Mutations in a nanobody against a Thermosipho DUF721 protein

The target was a DUF721 domain-containing protein from Thermosipho: MQRLGDVLRELAKKNLFIKNLYVSTLSREHFEDVIGKPFNEHCKVVMFKDGVIYIECDDQLFVTELNFFREKIREKLNDRLGIYAIKKVVIRKKRRAINGL

The starting nanobody, numbered sequentially along its chain, was: QVQLQESGGGLVQPGGSLRLSCAASGFTFSNYAMSWVRQAPEKGLEWVSTILALSGIPYYKDSVKGRFTVSRDNAKNTLYLQMNSLKPEDAAQYYCARNDALGDYFSPHGFDLRGQGTQVTVSS

In silico complex, binder last:
Amino acid sequence: MQRLGDVLRELAKKNLFIKNLYVSTLSREHFEDVIGKPFNEHCKVVMFKDGVIYIECDDQLFVTELNFFREKIREKLNDRLGIYAIKKVVIRKKRRAINGL
Amino acid sequence: QVQLQESGGGLVQPGGSLRLSCAASGFTFSNYAMSWVRQAPEKGLEWVSTILALSGIPYYKDSVKGRFTVSRDNAKNTLYLQMNSLKPEDAAQYYCARNDALGDYFSPHGFDLRGQGTQVTVSS
């Protein structure tokens, strides 16, 4: 019996819209398993565009620390996806929240 | 050869202090977050403290916060744990651990290298 995840992964190989949806959705879901504490409490996947996963952290110190692991993050996310769609990881500081001023 | 070697354990009275050291060799120490974990007899491993690689931000288990201070000297490849106001429940074998780059730093099982440990005994 073929699992739904296997079907979606095969469709993602053939369709750009399904690929982008598959990558963005599963990367957000798997990010907490790809990185542990403290980073998963301060950083999150926010976007996938043009082969790039964007991760935002709430403090520059976490951006600085996590930047050393961009390639490992890319590899682990792609492994969880079962396709190698992510070409680059960008880690940046979260924009200031209106209520955080 | 990749190694971590702890030292500085011993016997102290309640309220006393000890400073643990961990010498690292065989890897680029400054690239890794480092942790202290401990194990009392007939108990599992317990996470104690973690210090981040570059930022030096320390984290502590709630029960040791305010009493223990983790620090590192990247030039000497050495991790430290200053333990003040020691209690009987702090008695354990203390291990220096190198965090997995993407593991859960606050888990006693999220490490890819651990030393042999140093014994801390607290008795009157």

All structures and binding effects described here were computed, and none was measured.

The first mutant changed L to Q at position 102, in the nanobody's CDR3, and it ranked lower than the starting design. Neither molecule could be placed reliably on the target, so there were no trustworthy contacts to explain the result. The starting design remained the reference, the best design so far and the basis for the next mutant.

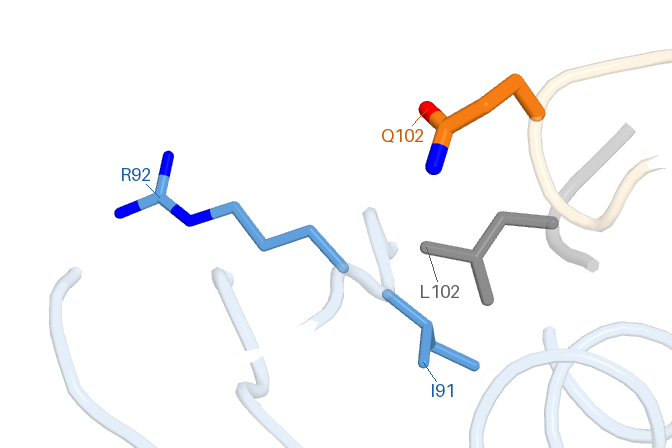
L to Q at position 102, with the old binder laid onto the new pose, the old side chain in gray, the new one in orange and target residues I91 and R92 in blue. The close-ups each come from a single predicted structure, whose polar contacts are dashed; only those that persist from model to model count as bonds in the text.

In CDR2, changing L to V at position 54 raised the predicted affinity. Where the leucine version had no dependable placement, the valine version settled against a target helix, with V54 touching T64, E65 and F68 and its backbone forming a hydrogen bond to E65. The shorter side chain may have let the loop approach the helix more closely. This mutant became the reference.

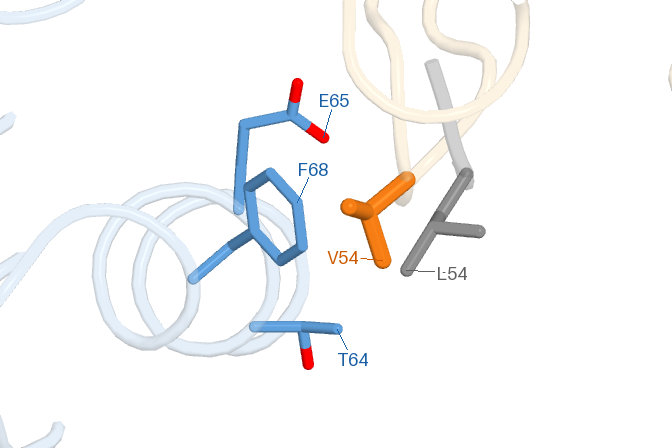
L to V at position 54, with target residues T64, E65 and F68.

The mutant with L to S at position 102 was a far poorer predicted binder. In the reference, L102 nestled among the target's I35, F39, F69, K72 and I73, and shared a backbone hydrogen bond with G36. With serine, the binding mode became uncertain. A small polar group was probably unable to fill such a greasy pocket, and leucine stayed.

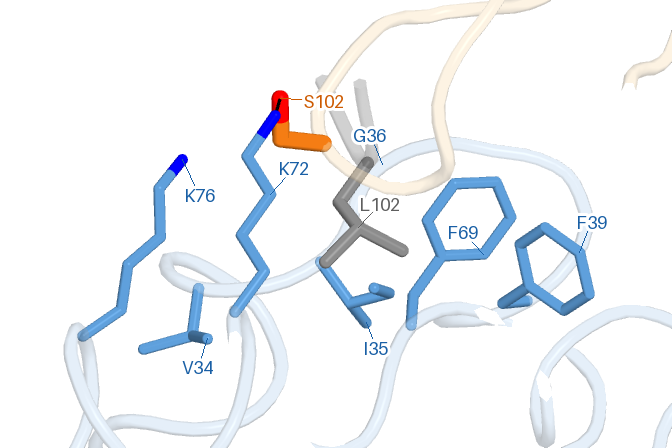
L to S at position 102, with target residues including I35, G36, F39, F69 and K72.

Changing S to Y at position 55, in CDR2, left the predicted affinity about the same. Serine had touched the target's L61 and formed hydrogen bonds to E65 through both its backbone and its side chain. Tyrosine kept only the L61 contact. Elsewhere, the binder's L102 gained contact with the target's V34, while V54 no longer packed against the target's E65, nor Y59 against P38. Those contacts did not make clear why the losses cost so little. The mutation was not carried forward.

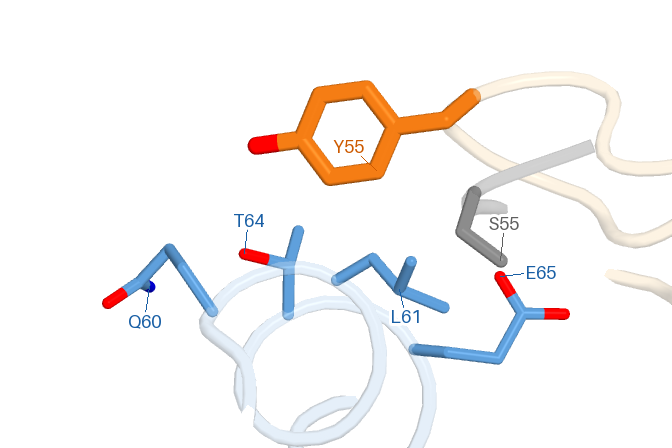
S to Y at position 55, with target residues Q60, L61, T64 and E65.

Predicted affinity fell sharply with D to H at position 104, in CDR3. The aspartate had only grazed the target's G36 and K37, yet the histidine mutant had no reliable placement. A negative charge near that lysine may have been useful, although such slight contacts could not establish it. The reference kept D104.

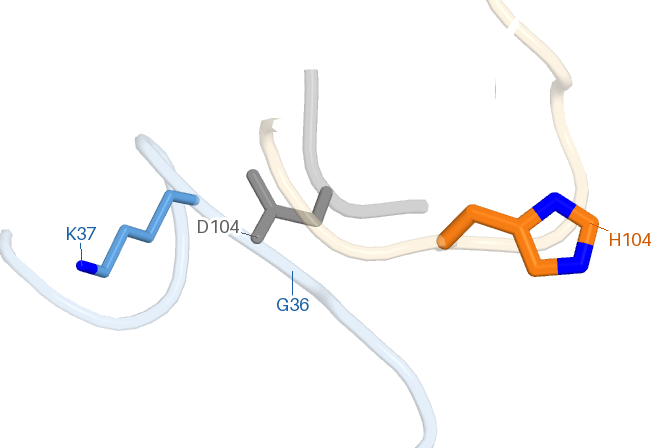
D to H at position 104, with the mutant laid onto the earlier design's pose beside target residues G36 and K37.

Back in CDR2, A to R at position 53 ranked lower than the reference. The alanine's backbone had made a hydrogen bond to the target's E65. Arginine lost that bond and leaned on F68, while its binder neighbor V54 stopped packing against both E65 and F68. The long side chain seemed to gain its contact at the expense of the loop's fit, and alanine was retained.

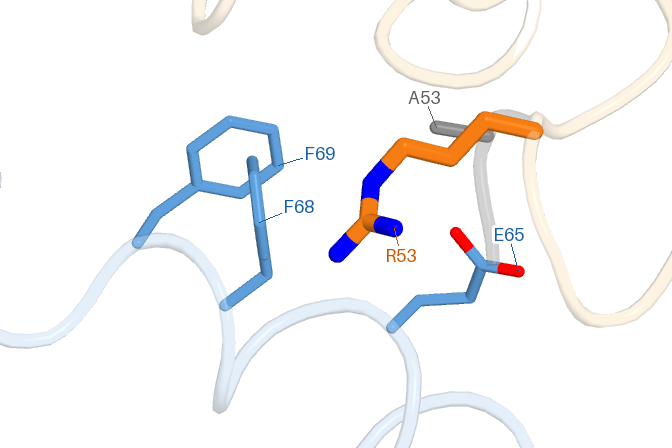
A to R at position 53, with target residues E65, F68 and F69.

With D to G at position 104, the nanobody was predicted to bind far worse. The light touch on the target's G36 and K37 gave way to a complex that could not be modelled with confidence. Since removing the side chain was very costly, as enlarging it had been, crowding alone was an unlikely explanation. Aspartate, which stayed, perhaps contributed through its charge or by shaping CDR3.

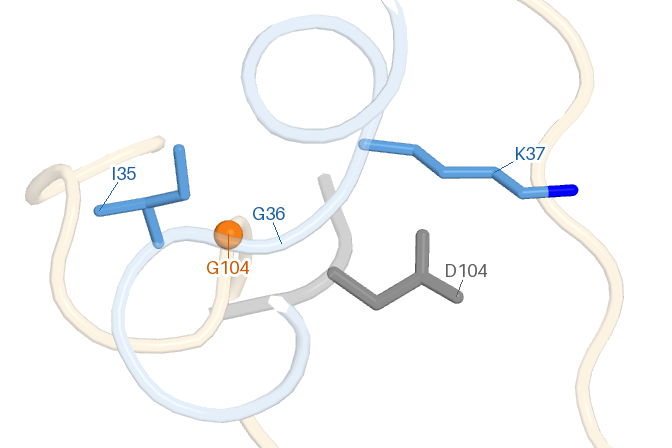
D to G at position 104, with target residues I35, G36 and K37.

Changing L to N at position 52, in CDR2, gave a much lower predicted affinity. Leucine had rested against the target's E65, whereas the asparagine mutant found no convincing position. Even glutamate has a short hydrocarbon stem to pack against, and the amide may have fitted it less well. The reference was unchanged.

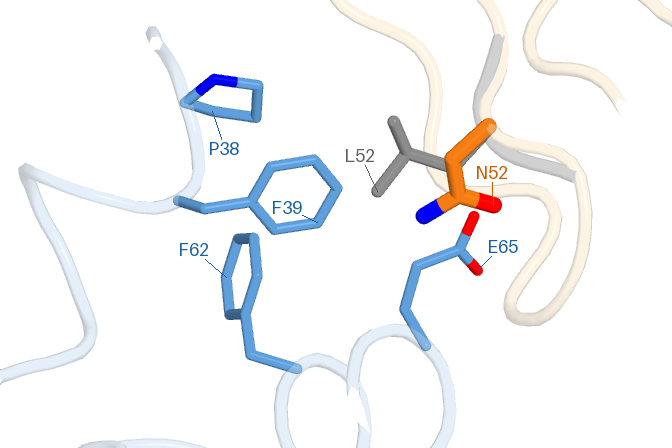
L to N at position 52, with the mutant laid onto the earlier design's pose beside target residues P38, F39, F62 and E65.

The mutation of L to W at position 102 ranked far lower. Leucine's seat among the target's I35, F39, F69, K72 and I73 was replaced by no dependable arrangement at all. Tryptophan is also hydrophobic, but its rigid double ring was probably too large for the pocket. Leucine was kept.

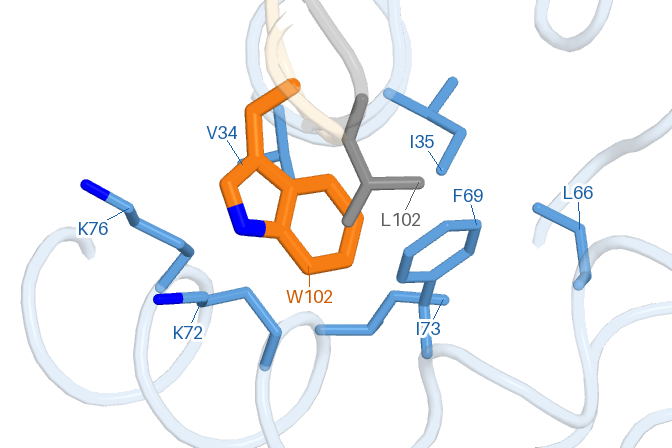
L to W at position 102, with target residues including I35, F69, K72 and I73.

The mutant with I to A at position 57, in CDR2, was a better predicted binder. Isoleucine had touched both L61 and F62 on the target helix, and alanine reached only L61. Losing a contact did not itself explain the gain, though less bulk might have eased the fit against the helix. This mutant, carrying V54 and A57, became the reference.

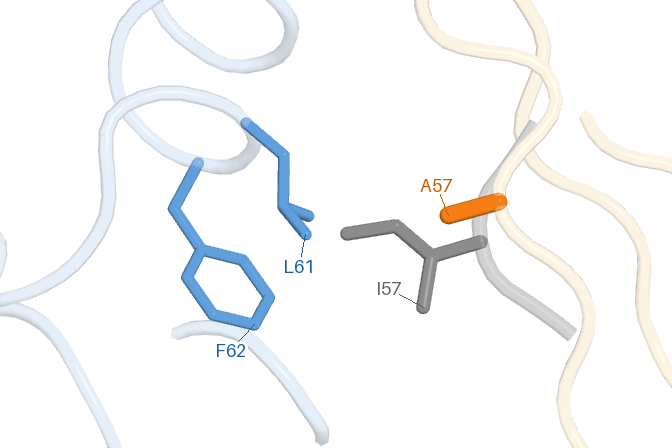
I to A at position 57, with target residues L61 and F62.

With L to I at position 102, predicted affinity fell. Isoleucine preserved the backbone bond with the target's G36 and the contacts with I35, F69, K72 and I73, but it lost F39 and reached K76. The binder's A101 also came against K72. Branching nearer the backbone seemed to fill the pocket less well, despite the equal size, and the reference stood.

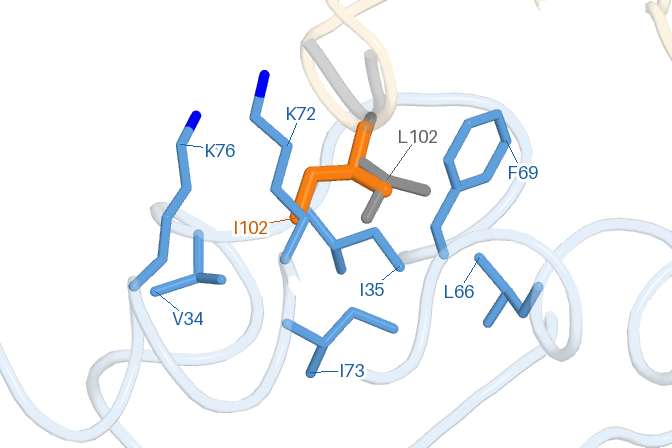
L to I at position 102, with target residues including I35, F69, K72, I73 and K76.

Changing A to Y at position 53 made a far poorer predicted binder. Alanine had offered its backbone to the target's E65, while the tyrosine mutant could not be positioned reliably. Taken with the arginine result, this suggested little room for a large side chain here, and alanine stayed.

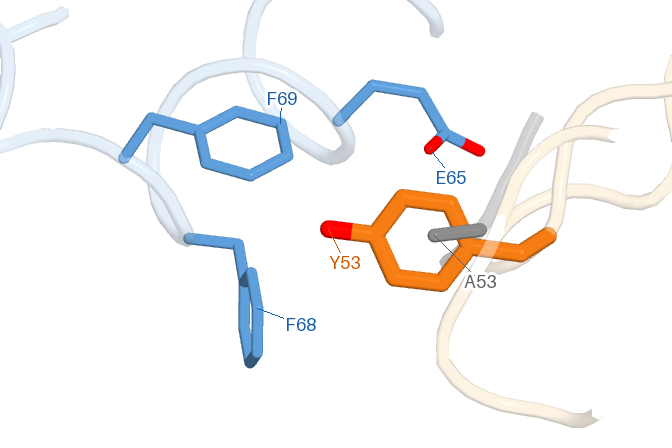
A to Y at position 53, with target residues E65, F68 and F69.

In CDR3, Y to F at position 105 lowered the predicted affinity greatly. Tyrosine had lain against the target's P38 and F39 and shared a backbone hydrogen bond with K37. With phenylalanine, the binding mode was uncertain. Only a hydroxyl had been removed, and the contacts did not reveal why it mattered so much. Tyrosine was retained.

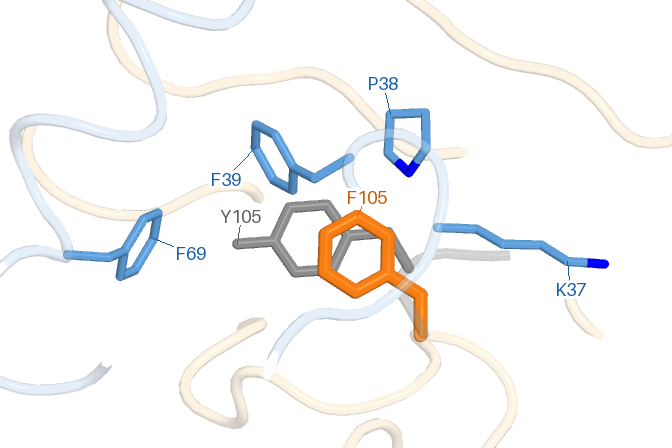
Y to F at position 105, with target residues K37, P38, F39 and F69.

The mutant with L to D at position 102 was predicted to bind far worse, and it had no credible placement. Although the target's K72 lined leucine's pocket, so did I35, F39, F69 and I73. Burying a short, charged side chain among them probably cost more than the lysine could repay. The mutation was dropped.

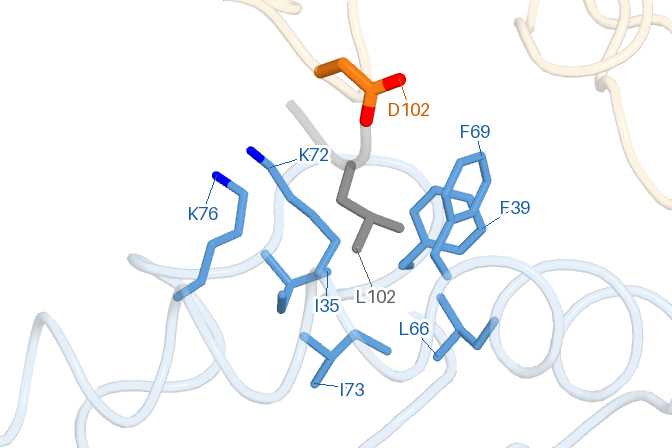
L to D at position 102, with the mutant laid onto the earlier design's pose beside target residues including I35, F39, F69, K72 and I73.

With G to S at position 103, in CDR3, predicted affinity rose sharply. Glycine had only brushed the target's G36 and K37, and serine did the same, so the contacts left the gain unexplained. Serine allows fewer backbone conformations and may have steadied the loop between the binder's L102 and D104. It joined V54 and A57 in the new reference.

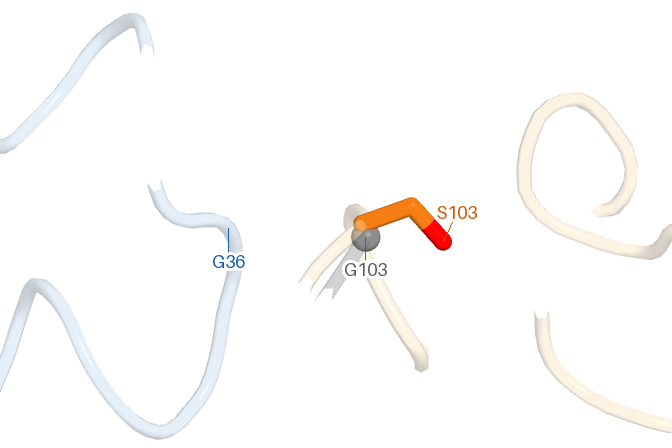
G to S at position 103, with target residue G36.

The mutation of L to R at position 102 ranked far lower than that reference. Leucine had engaged the target's I35, F39, F69, K72, I73 and K76, with the backbone bond to G36, whereas arginine merely grazed K72. The nanobody shifted, bringing its W47 against the target's K37 and P38, and its T50 against P38. Its S55 lost the hydrogen bonds to E65, and its A57 left L61. A long, positive side chain was probably ill suited to a hydrophobic pocket edged with lysines, and leucine stayed.

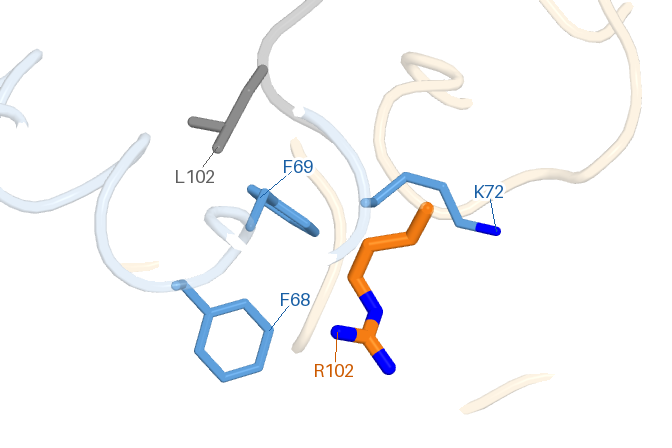
L to R at position 102, with the old binder laid onto the new pose beside target residues F68, F69 and K72.

For L to F at position 52, the predicted affinity was much lower. Leucine's contact with the target's E65 gave way to an unreliable complex. Since both asparagine and phenylalanine fared badly, this position appeared to need leucine's size and shape, beyond hydrophobicity alone. The reference was unchanged.

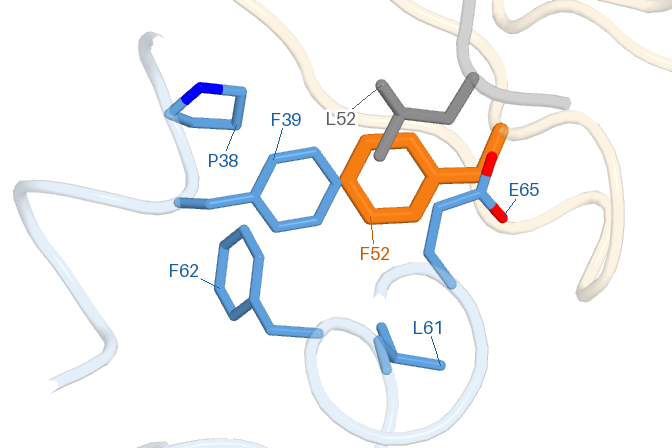
L to F at position 52, with target residues P38, F39, L61, F62 and E65.

The best design overall combined L to V at position 54, I to A at position 57 and G to S at position 103. It ranked far higher than the start, and its interface was modelled with confidence. Its sequence was: QVQLQESGGGLVQPGGSLRLSCAASGFTFSNYAMSWVRQAPEKGLEWVSTILAVSGAPYYKDSVKGRFTVSRDNAKNTLYLQMNSLKPEDAAQYYCARNDALSDYFSPHGFDLRGQGTQVTVSS

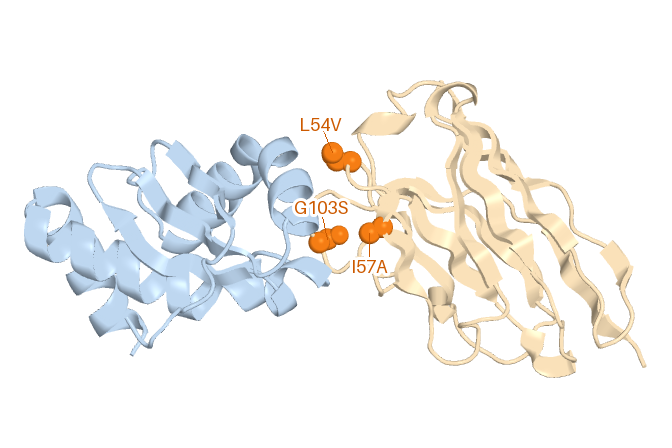
The whole final complex, with the target in pale blue, the binder in pale orange and the side chains that differ from the start as orange spheres.

The predictions favored a binder whose CDR3 placed leucine 102 in the pocket formed by the target's I35, F39, F69, K72, I73 and K76. Polar, charged and bulkier replacements all ranked lower, as did isoleucine. Backbone hydrogen bonds from the binder's L102 and Y105 tied CDR3 to the target loop at G36 and K37, while its Y59, Y105 and F106 gathered around the target's P38. Along this stretch the predictions preferred serine to glycine at 103, aspartate to histidine or glycine at 104, and tyrosine to phenylalanine at 105, so even lightly touching residues mattered.

In CDR2, the predictions favored a close fit to the target helix bearing L61, E65 and F68, with the backbone of binder positions 53 to 55 hydrogen bonded to E65. That meant leucine at 52 and compact side chains nearby: alanine at 53, valine at 54 and alanine at 57. Position 55 accepted either serine or tyrosine. The changes to avoid there, by these predictions, were an amide or an aromatic ring at 52 and added bulk at 53, 54 or 57.